# Design review: a minibinder against a glycosyl transferase

The target is a glycosyl transferase from unclassified Elusimicrobiota.

Target sequence: MKTSVIIPSFNEIKTLPEILKKIAELPIDREVVVVDDGSTDGTREWLERAAAGKAFPFVLKVIKHEANQGKGGALLTGFAAAEGDIVIIQDADLEYDPGYIPEIVRPIAEGGYDVVYGSRLLSGRTRTHNIMYLWGNQFLTFLTAFLFGVKMTDSYTCYKAFRTPLVRSLGLVSDGFEIEAEISCKIAFRKYKFTEVPIAYAPRSRGEGKKINYRDAVKGVLKILELRIKSLFAGI

Starting binder sequence: MAELLRQLAETLAELIRVARRGYAADAAARAAGDDEELERLDAEDDRRYEEFFVRLMQIAMRIQQELARQ

Computed backbone of the complex, before any changes:
């Protein structure tokens, strides 16, 4: 099975090259779809050269947005362009180790699962003091799990893997941070075969102790409640 | 359990009301080009929303503990 790694990217010149190098080392059949969401820091130019020069041992698709459309907008573009059997999201920062990608896609490729999340909060891999930086994420995950009746511990992880036709069928419309809530609510409502794989969350000096964006968390709550209410009257 | 669910619903309803007023105030300040008001509203929203999420997490933890005892 071929994996499409979807990378939403905006002004990530300092980290994106290393992410792509790490993906090149993975023992999987993959393509990479980078959606450049209006970068102005040299990211776009670097990507164009890398693709033209065949810098990597995988197919590198670069799709460019004229202006920033947000993470949701970039993901929608990437999902539409994916040609693999499995899609996985990879943020363009170094907080998410691509070394976990094979473990996350394996339950889909071999185990008959439809959707797999890499959970930072599932036991054994995230140190206790780092868990407190995810408390807002924990509430949003609780609300989704409680309202939709799904066993889910980390709905805001970037590491979400899907069968490609599935993610395209979700009818995703969010362009901002709400996309995370939308994905999780829709897969839970539709009762897809879902599991989680533990991953480490060890924010290094970069982003360690970083303050939660409460405006985004409020948008997440509102989106979860909207989708729950909709699901009482119609399909989502 | 019934009391915890009531507290959750009431806290969420209050958050929604506060969020709606905040979005309306942001829209008015943006239409007026008032950058100082936008900055003030942003700081007030951060503090207020943090207080709501602390309360919501406490309620959620109690609900999870109650479900685990079942």
């Amino acid at each position: 099975m071929k994996t499409s790694v979807i990378i939403p990217s905006f002004n990530e010149i300092k980290t994106l090259p290393e992410i792509l190098k790490k993906i090149a080392e993975l023992p999987i059949d993959r393509e990479v779809v980078v959606v450049d969401d209006g970068s102005t820091d040299g990211t776009r130019e670097w990507l164009e050269r890398a693709a033209a020069g065949k810098a990597f041992p995988f197919v590198l698709k670069v799709i460019k947005h004229e202006a920033n459309q947000g993470k949701g907008g970039a993901l929608l573009t990437g999902f539409a362009a994916a040609e693999g059997d499995i899609v996985i999201i990879q943020d363009a920062d170094l907080e998410y180790d691509p070394g976990y990608i094979p473990e996350i896609v394996r339950p889909i490729a071999e185990g008959g699962y439809d959707v797999v999340y890499g959970s930072r909060l599932l036991s054994g891999r995230t140190r206790t003091h780092n868990i407190m930086y995810l408390w807002g994420n924990q509430f949003l995950t609780f609300l989704t799990a409680f309202l939709f009746g799904v066993k889910m511990t980390d709905s805001y992880t970037c590491y979400k893997a899907f069968r490609t036709p599935l993610v395209r069928s979700l009818g995703l419309v969010s362009d901002g941070f709400e996309i995370e809530a939308e994905i999780s609510c829709k897969i839970a409502f539709r009762k897809y075969k879902f599991t989680e794989v533990p991953i480490a969350y060890a924010p290094r000096s970069r982003g360690e102790g970083k303050k939660i964006n409460y405006r985004d968390a409020v948008k997440g709550v509102l989106k979860i409640l909207e989708l729950r209410i909709k699901s009482l009257f119609a399909g989502i | 359990m019934a009391e915890l669910l009531r507290q959750l619903a009431e806290t969420l309803a209050e958050l929604i009301r506060v969020a709606r007023r905040g979005y309306a105030a942001d829209a008015a300040a943006r239409a007026a080009g008032d950058d100082e008001e936008l900055e003030r509203l942003d700081a007030e929203d951060d503090r207020r929303y943090e207080e709501f999420f602390v309360r919501l997490m406490q309620i959620a933890m109690r609900i999870q503990q109650e479900l685990a005892r079942q």

All structures and outcomes described here are computed predictions, and none has been checked by experiment.

## Asp42 to Glu

The short version for Asp42 to Glu: likely much better binding than the starting design. On the binder's second helix, Asp42 lies against the target's Arg215 and forms a salt bridge with it. Glutamate, one methylene longer, keeps the contact but loses the salt bridge. Elsewhere, binder Leu67 comes to rest on target Phe146, and binder Arg30 moves close to the similarly charged Arg215.

The added hydrophobic contact may help, but the electrostatic changes look unfavorable, so the contacts do not explain the size of the gain. This candidate becomes the current lead, and Glu42 is carried forward.

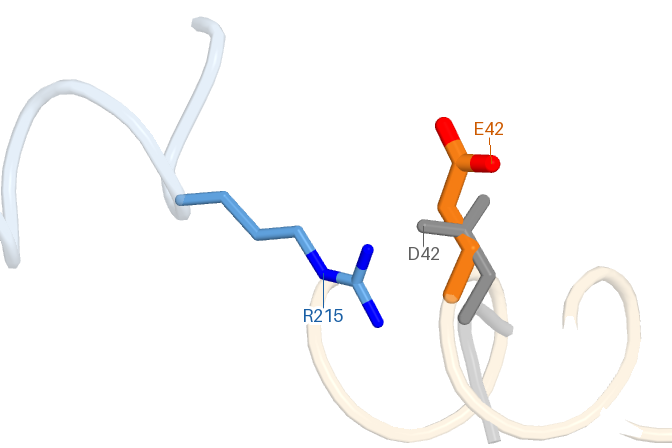
Asp42 to Glu, with the old side chain in gray, the new one in orange and the target's Arg215 in blue. Each close-up shows one of several predicted models, with close polar atoms joined by dashes; some don't hold up in repeat predictions, and the text doesn't count them.

## Asp45 to Leu

The binder bearing Asp45 to Leu is predicted to perform like the current lead. Asp45, a turn further along the second helix, forms a salt bridge with target Arg215, whereas leucine finds no stable partner. Binder Asp26 also loses its bridge to Arg215, but binder Asp46 forms a new one, and binder Arg30 no longer sits close to that arginine. These changes may roughly cancel, with one acid standing in for another. Asp45 stays.

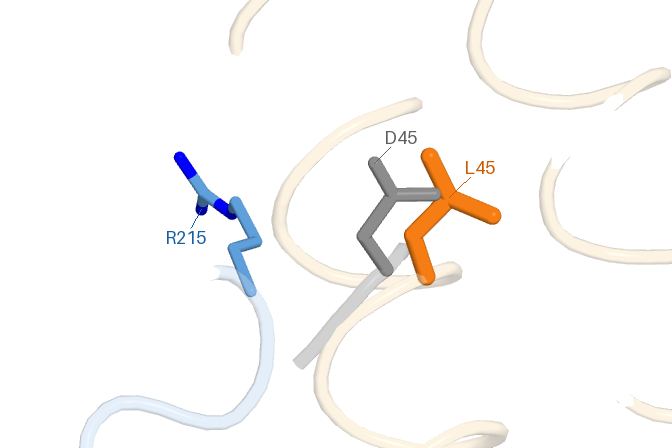
Asp45 to Leu, beside the target's Arg215.

## Leu12 to Tyr

Once Leu12 is changed to Tyr, the binder is expected to hold the target far more loosely. In the current lead, Leu12 on the first helix rests against target Phe139. The tyrosine candidate has no reliably predicted binding arrangement, so its contacts cannot be read. A rigid ring tipped with a hydroxyl may be too bulky or too polar for this hydrophobic site. The mutation is dropped.

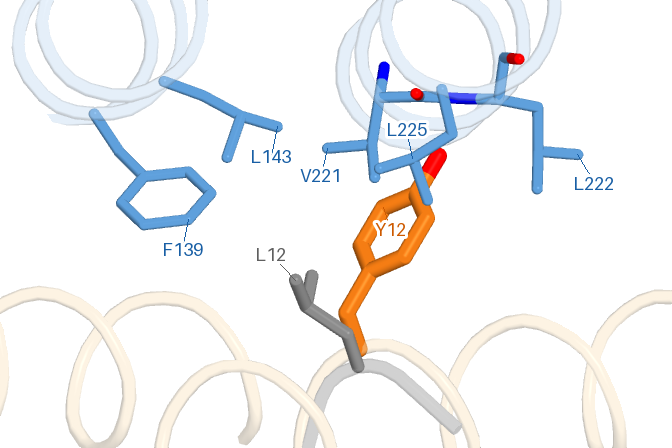
Leu12 to Tyr, overlaid on the current lead's pose, with target Phe139, Leu143, Val221, Leu222 and Leu225.

## Leu12 to Met

For Leu12 to Met, the short version is likely worse binding. Methionine gives up leucine's contact with target Phe139 and reaches target Leu143 and Leu225 instead. Both side chains are nonpolar, which suggests that shape matters as well as hydrophobicity: branched leucine may fit against the aromatic ring better than a longer, more flexible chain. Leu12 is retained.

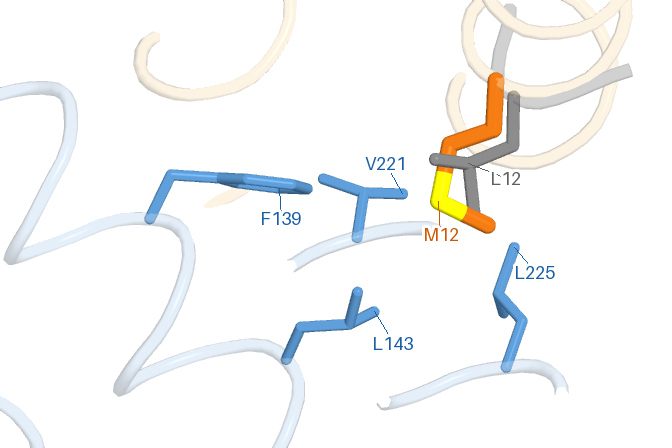
Leu12 to Met, among target Phe139, Leu143, Val221 and Leu225.

## Tyr23 to Ala

The candidate carrying Tyr23 to Ala is modelled as about equal to the current lead. Tyr23, on the first helix, leans on target Leu222, and alanine keeps no lasting contact with the target. The close approach of binder Arg30 to target Arg215 also disappears. Either the ring contributes little, or relief of that repulsion offsets its loss. The lead keeps Tyr23.

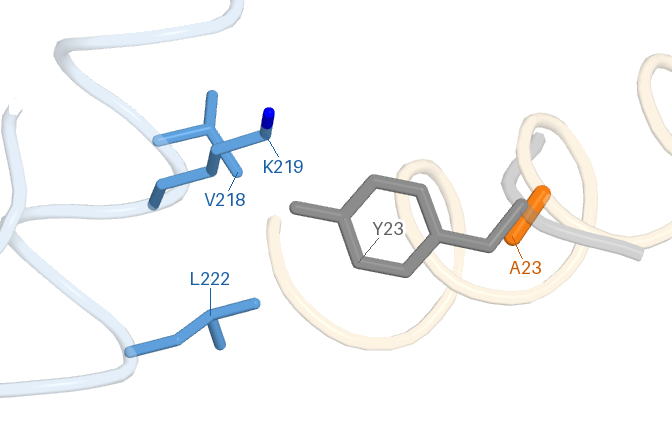
Tyr23 to Ala, near target Val218, Lys219 and Leu222.

## Ala60 to Gly

With Ala60 changed to Gly, the binder is predicted to bind more loosely. Ala60 sits on the second helix against target Phe139 and Phe142, while glycine only grazes Phe142. Other contacts go too: binder Leu12, Val54 and Met57 part from target Phe139, Trp135 and Gln138, respectively. Removing the methyl group probably leaves a gap and makes the helix more flexible, which could explain why the effect spreads. Ala60 stays.

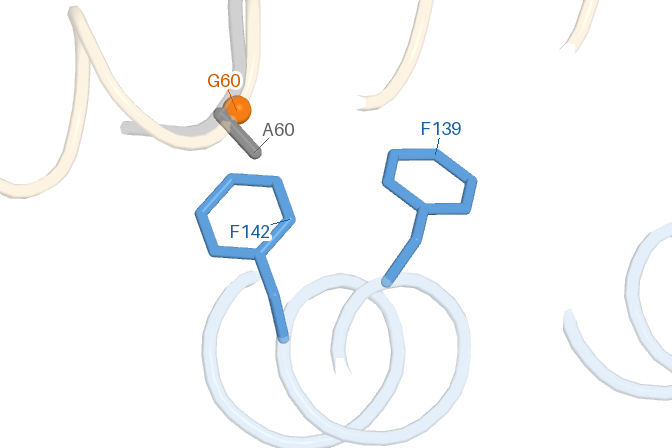
Ala60 to Gly, facing target Phe139 and Phe142.

## Phe53 to Thr

In brief, Phe53 to Thr likely means much worse binding. Phe53 projects from the second helix into the middle of the site, meeting target Phe139, Tyr214, Ala217, Val218 and Val221. With threonine, the binder shifts on the target, and residue 53 lies against target Met132 and Trp135.

In the new arrangement, binder Leu12 meets target Val221, and binder Leu15 and Ala19 meet target Tyr214. Meanwhile binder Tyr23 leaves target Leu222, and binder Glu42 and Asp45 no longer lie against target Arg215. The phenyl ring appears to be an anchor spanning two target helices, a role that a small polar side chain is unlikely to fill. Phe53 is retained.

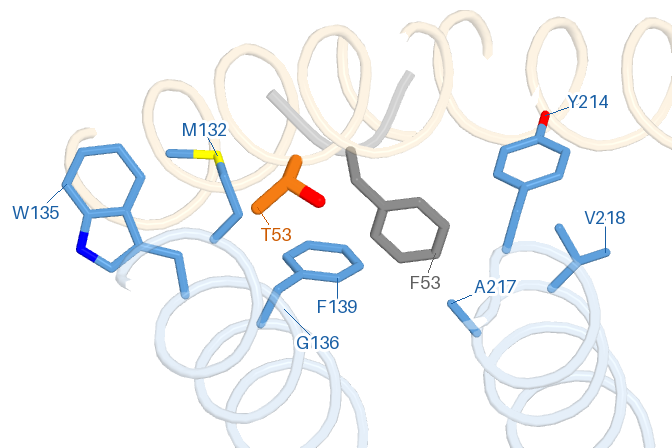
Phe53 to Thr, with target Met132, Trp135, Gly136, Phe139, Tyr214, Ala217 and Val218.

## Leu8 to Lys

The binder bearing Leu8 to Lys is predicted to fall far short of the current lead. Leu8, on the first helix, is another of the side chains surrounding target Phe139. No dependable placement emerges for the lysine candidate. A plausible reason is the cost of stripping water from a charged group to bury it against a nonpolar surface. The mutation is not kept.

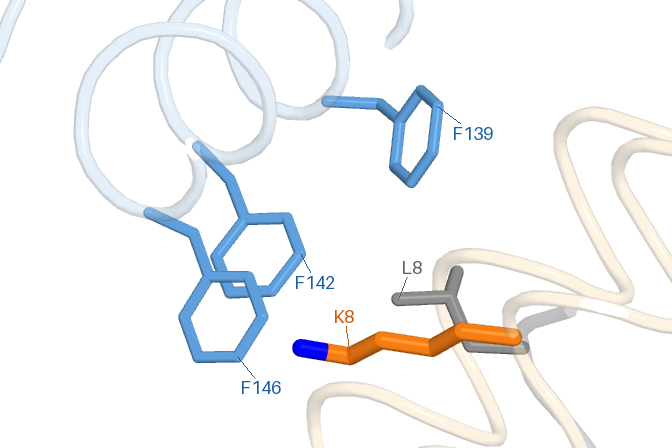
Leu8 to Lys, overlaid on the current lead's pose, with target Phe139, Phe142 and Phe146.

## Val54 to Phe

Once Val54 becomes Phe, the binder is expected to hold the target about as before. Val54 on the second helix touches target Trp135, and phenylalanine, despite its size, only brushes it. An aromatic ring placed near a tryptophan does not necessarily stack with it, since the backbone must also present it at a suitable angle. Val54 stays.

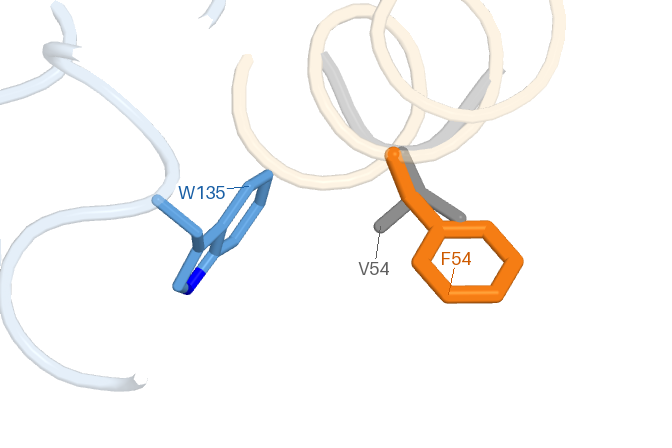
Val54 to Phe, beside the target's Trp135.

## Met57 to Asn

The short version for Met57 to Asn: likely better binding. Met57, on the second helix, lies across target Trp135, Gln138 and Phe139. Asparagine lets go of Gln138 but stays against Trp135 and Phe139, and it adds hydrogen bonds to the backbone of both.

A polar group in hydrophobic surroundings is usually costly unless it finds partners. Here the short amide appears to have the right reach for the target's main chain, and those directional bonds probably account for the gain. This candidate becomes the current lead, carrying both Glu42 and Asn57.

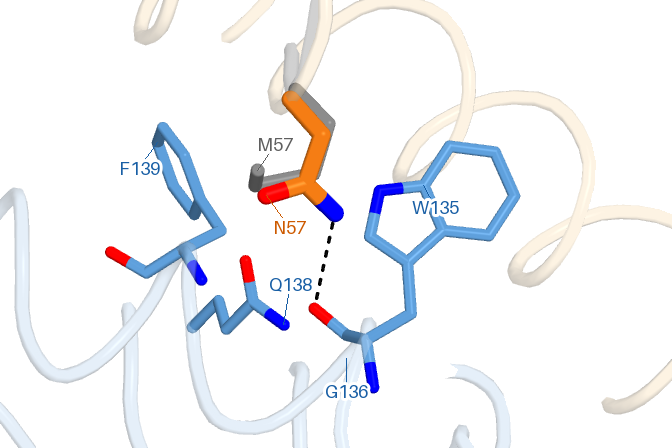
Met57 to Asn, with target Trp135, Gly136, Gln138 and Phe139.

## Leu8 to Ile

The candidate with Leu8 to Ile is computed to perform much like the current lead. Isoleucine preserves the contact with target Phe139 and adds one with target Phe142, without a clear benefit. Taken with the lysine result, this suggests that position 8 needs a nonpolar side chain but allows some freedom in its branching. The lead keeps Leu8.

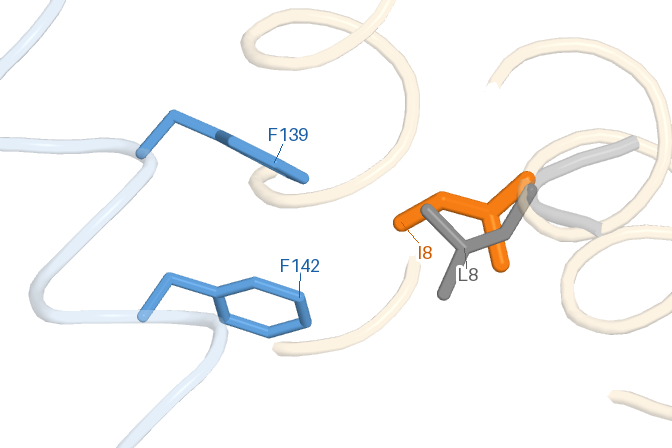
Leu8 to Ile, next to target Phe139 and Phe142.

## Glu50 to Gln

With Glu50 changed to Gln, predicted binding stays about where it is. Both side chains lie against target Tyr214 from the binder's second helix. Glutamine is nearly the same size as glutamate but neutral, so the contact seems to have little need of the negative charge. Glu50 remains.

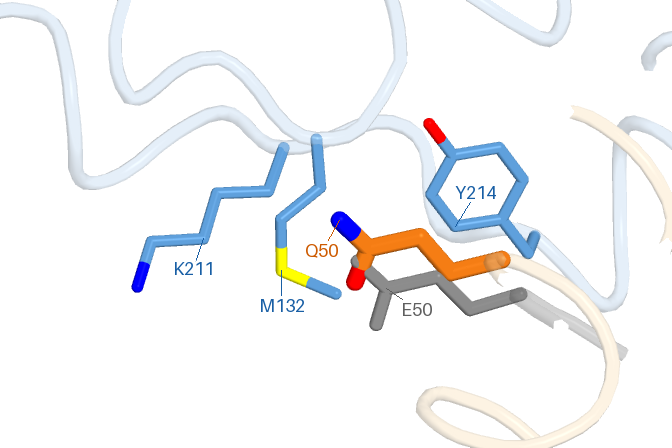
Glu50 to Gln, with target Met132, Lys211 and Tyr214.

## Ala60 to Arg

For Ala60 to Arg, the likely result is little change in binding. Arginine keeps alanine's contacts with target Phe139 and Phe142 and extends to target Gln138. In exchange, binder Phe53 loses touch with target Val218, and binder Asn57 loses its hydrogen bond to the backbone of target Phe139.

Arginine's aliphatic stem may supply the nonpolar surface that glycine lacks, with its extra reach offset by the disturbance to its neighbors. Ala60 is retained.

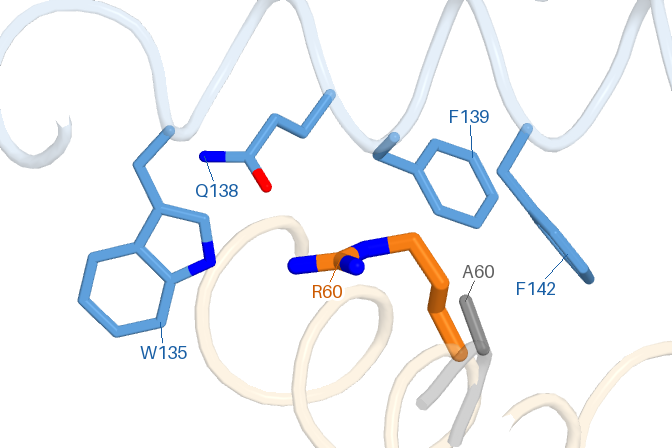
Ala60 to Arg, with target Trp135, Gln138, Phe139 and Phe142.

## Val54 to Ile

The binder bearing Val54 to Ile is predicted to roughly match the current lead. Isoleucine makes only glancing contact with target Trp135, where valine sits more snugly. Phenylalanine behaves similarly, so this contact probably contributes little to binding. Val54 stays.

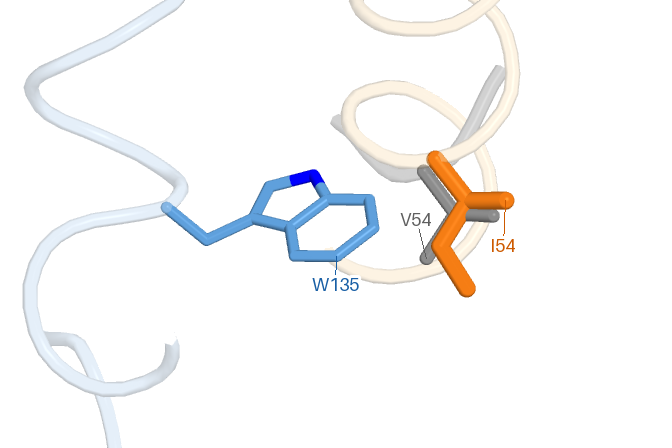
Val54 to Ile, beside the target's Trp135.

## Leu12 to Glu

Once Leu12 is replaced by Glu, the binder is expected to bind far more weakly. Leucine rests on target Phe139, whereas the glutamate candidate cannot be placed on the target with any certainty. A carboxylate is probably hard to accommodate among these nonpolar residues. With tyrosine and methionine also ranking lower, the position seems selective for both shape and polarity. Leu12 is kept.

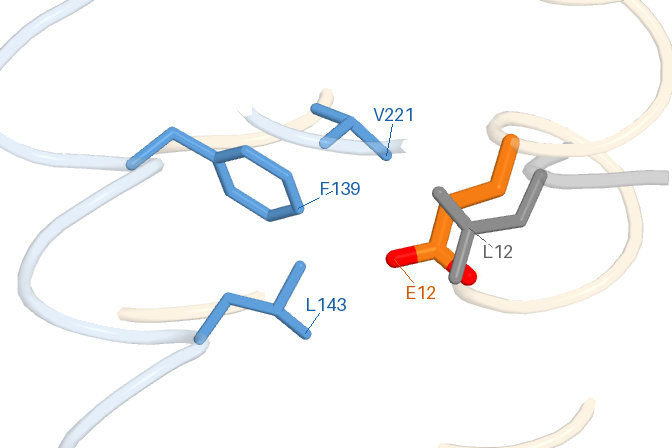
Leu12 to Glu, overlaid on the current lead's pose, with target Phe139, Leu143 and Val221.

## Leu15 to Glu

In short, Leu15 to Glu likely weakens binding. Leu15 on the first helix touches target Val218. Glutamate instead lies against target Tyr214 and hydrogen bonds to it through both side chain and backbone. Binder Leu12 and Ala19 gain contacts with target Val221 and Val218, respectively, and binder Tyr23 trades target Leu222 for a hydrogen bond to the backbone of target Arg215. Binder Glu42 and Tyr49 both stop resting against that arginine.

The new interactions apparently do not repay the loss of the original packing. The mutation is dropped.

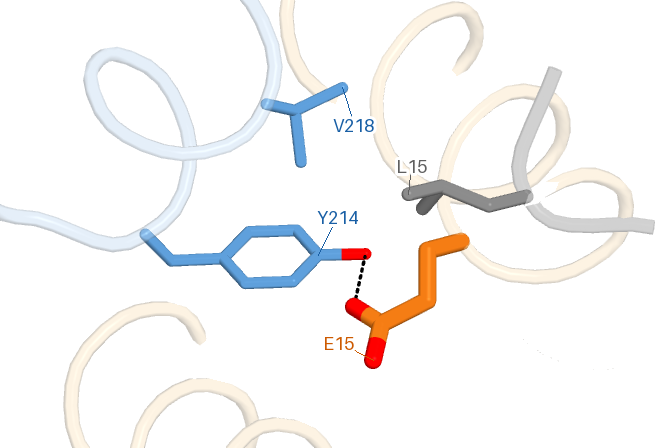
Leu15 to Glu, with target Tyr214 and Val218.

## Leu56 to Trp

The candidate carrying Leu56 to Trp is predicted to underperform the current lead by a wide margin. Leu56, on the second helix, contacts target Phe139, and the tryptophan version yields no trustworthy model of the complex. Since tryptophan is also largely hydrophobic, bulk is the likelier problem: its indole may crowd Phe139 or the binder's own helices. Leu56 stays.

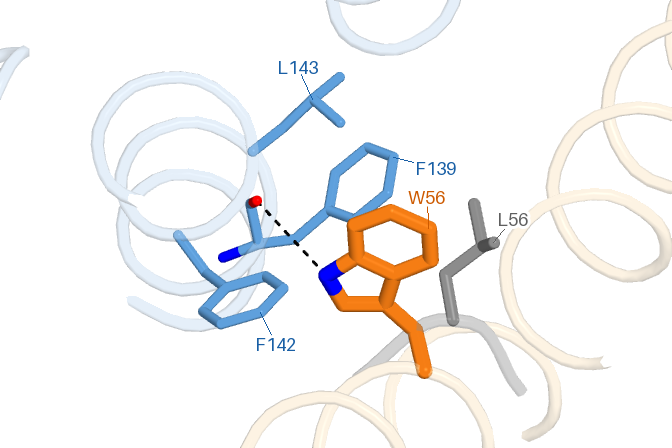
Leu56 to Trp, overlaid on the current lead's pose, with target Phe139, Phe142 and Leu143.

## Leu41 to Asn

With Leu41 changed to Asn, the binder is modelled to bind about as before. Either residue at this second-helix position only skims target Arg215, which probably explains why exchanging a nonpolar side chain for a polar one matters so little. The mutation is not carried forward.

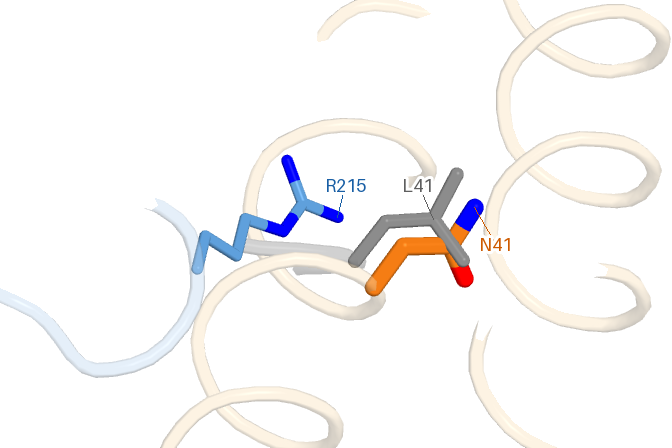
Leu41 to Asn, near the target's Arg215.

## The design with Asp42 to Glu and Met57 to Asn

The highest-ranked candidate combines Asp42 to Glu with Met57 to Asn. It is predicted to bind far better than the starting design, and its interface is modelled with confidence.

Final binder sequence: MAELLRQLAETLAELIRVARRGYAADAAARAAGDDEELERLEAEDDRRYEEFFVRLNQIAMRIQQELARQ

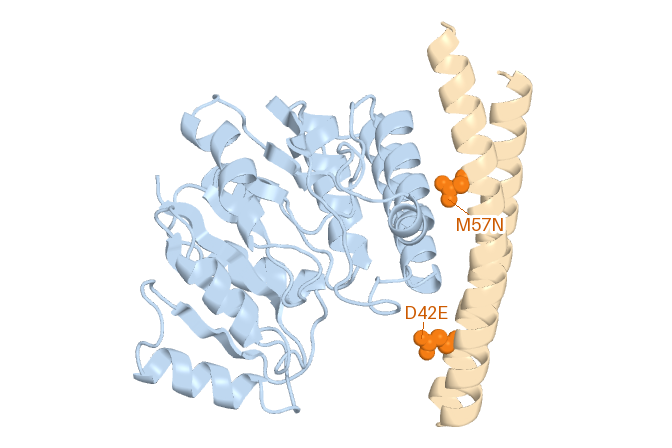
The final complex, with the target in pale blue, the binder in pale orange and the binder's Glu42 and Asn57 side chains as orange spheres.

## What this target wants from a binder

The predictions favor a closely fitted hydrophobic face around target Phe139. Binder Phe53 appears to anchor it, reaching from that ring to target Tyr214, Val218 and their neighbors. Around it, the binder does best with leucine at 12 and 56, leucine or isoleucine at 8, and leucine at 15 against target Val218. Binder position 60 favors having a side chain, and alanine is enough. Binder Leu5, Ile16, Ile63, Gln64 and Leu67 extend the contact surface, although no candidate tests them.

Polar residues are favored at particular places. Asparagine at binder position 57 bonds to the target's backbone while staying against its aromatic rings. Beside target Arg215, glutamate is strongly preferred to aspartate at binder position 42, for reasons the contacts leave unclear. Binder positions 23, 41, 45, 50 and 54 tolerate the individual mutations tried, with no clear gain.

The predictions argue against lysine at binder position 8, glutamate at 12 or 15, large rings at 12 or 56, methionine at 12, a small polar residue at 53 and glycine at 60. They favor added hydrogen bonds where the surrounding hydrophobic packing survives.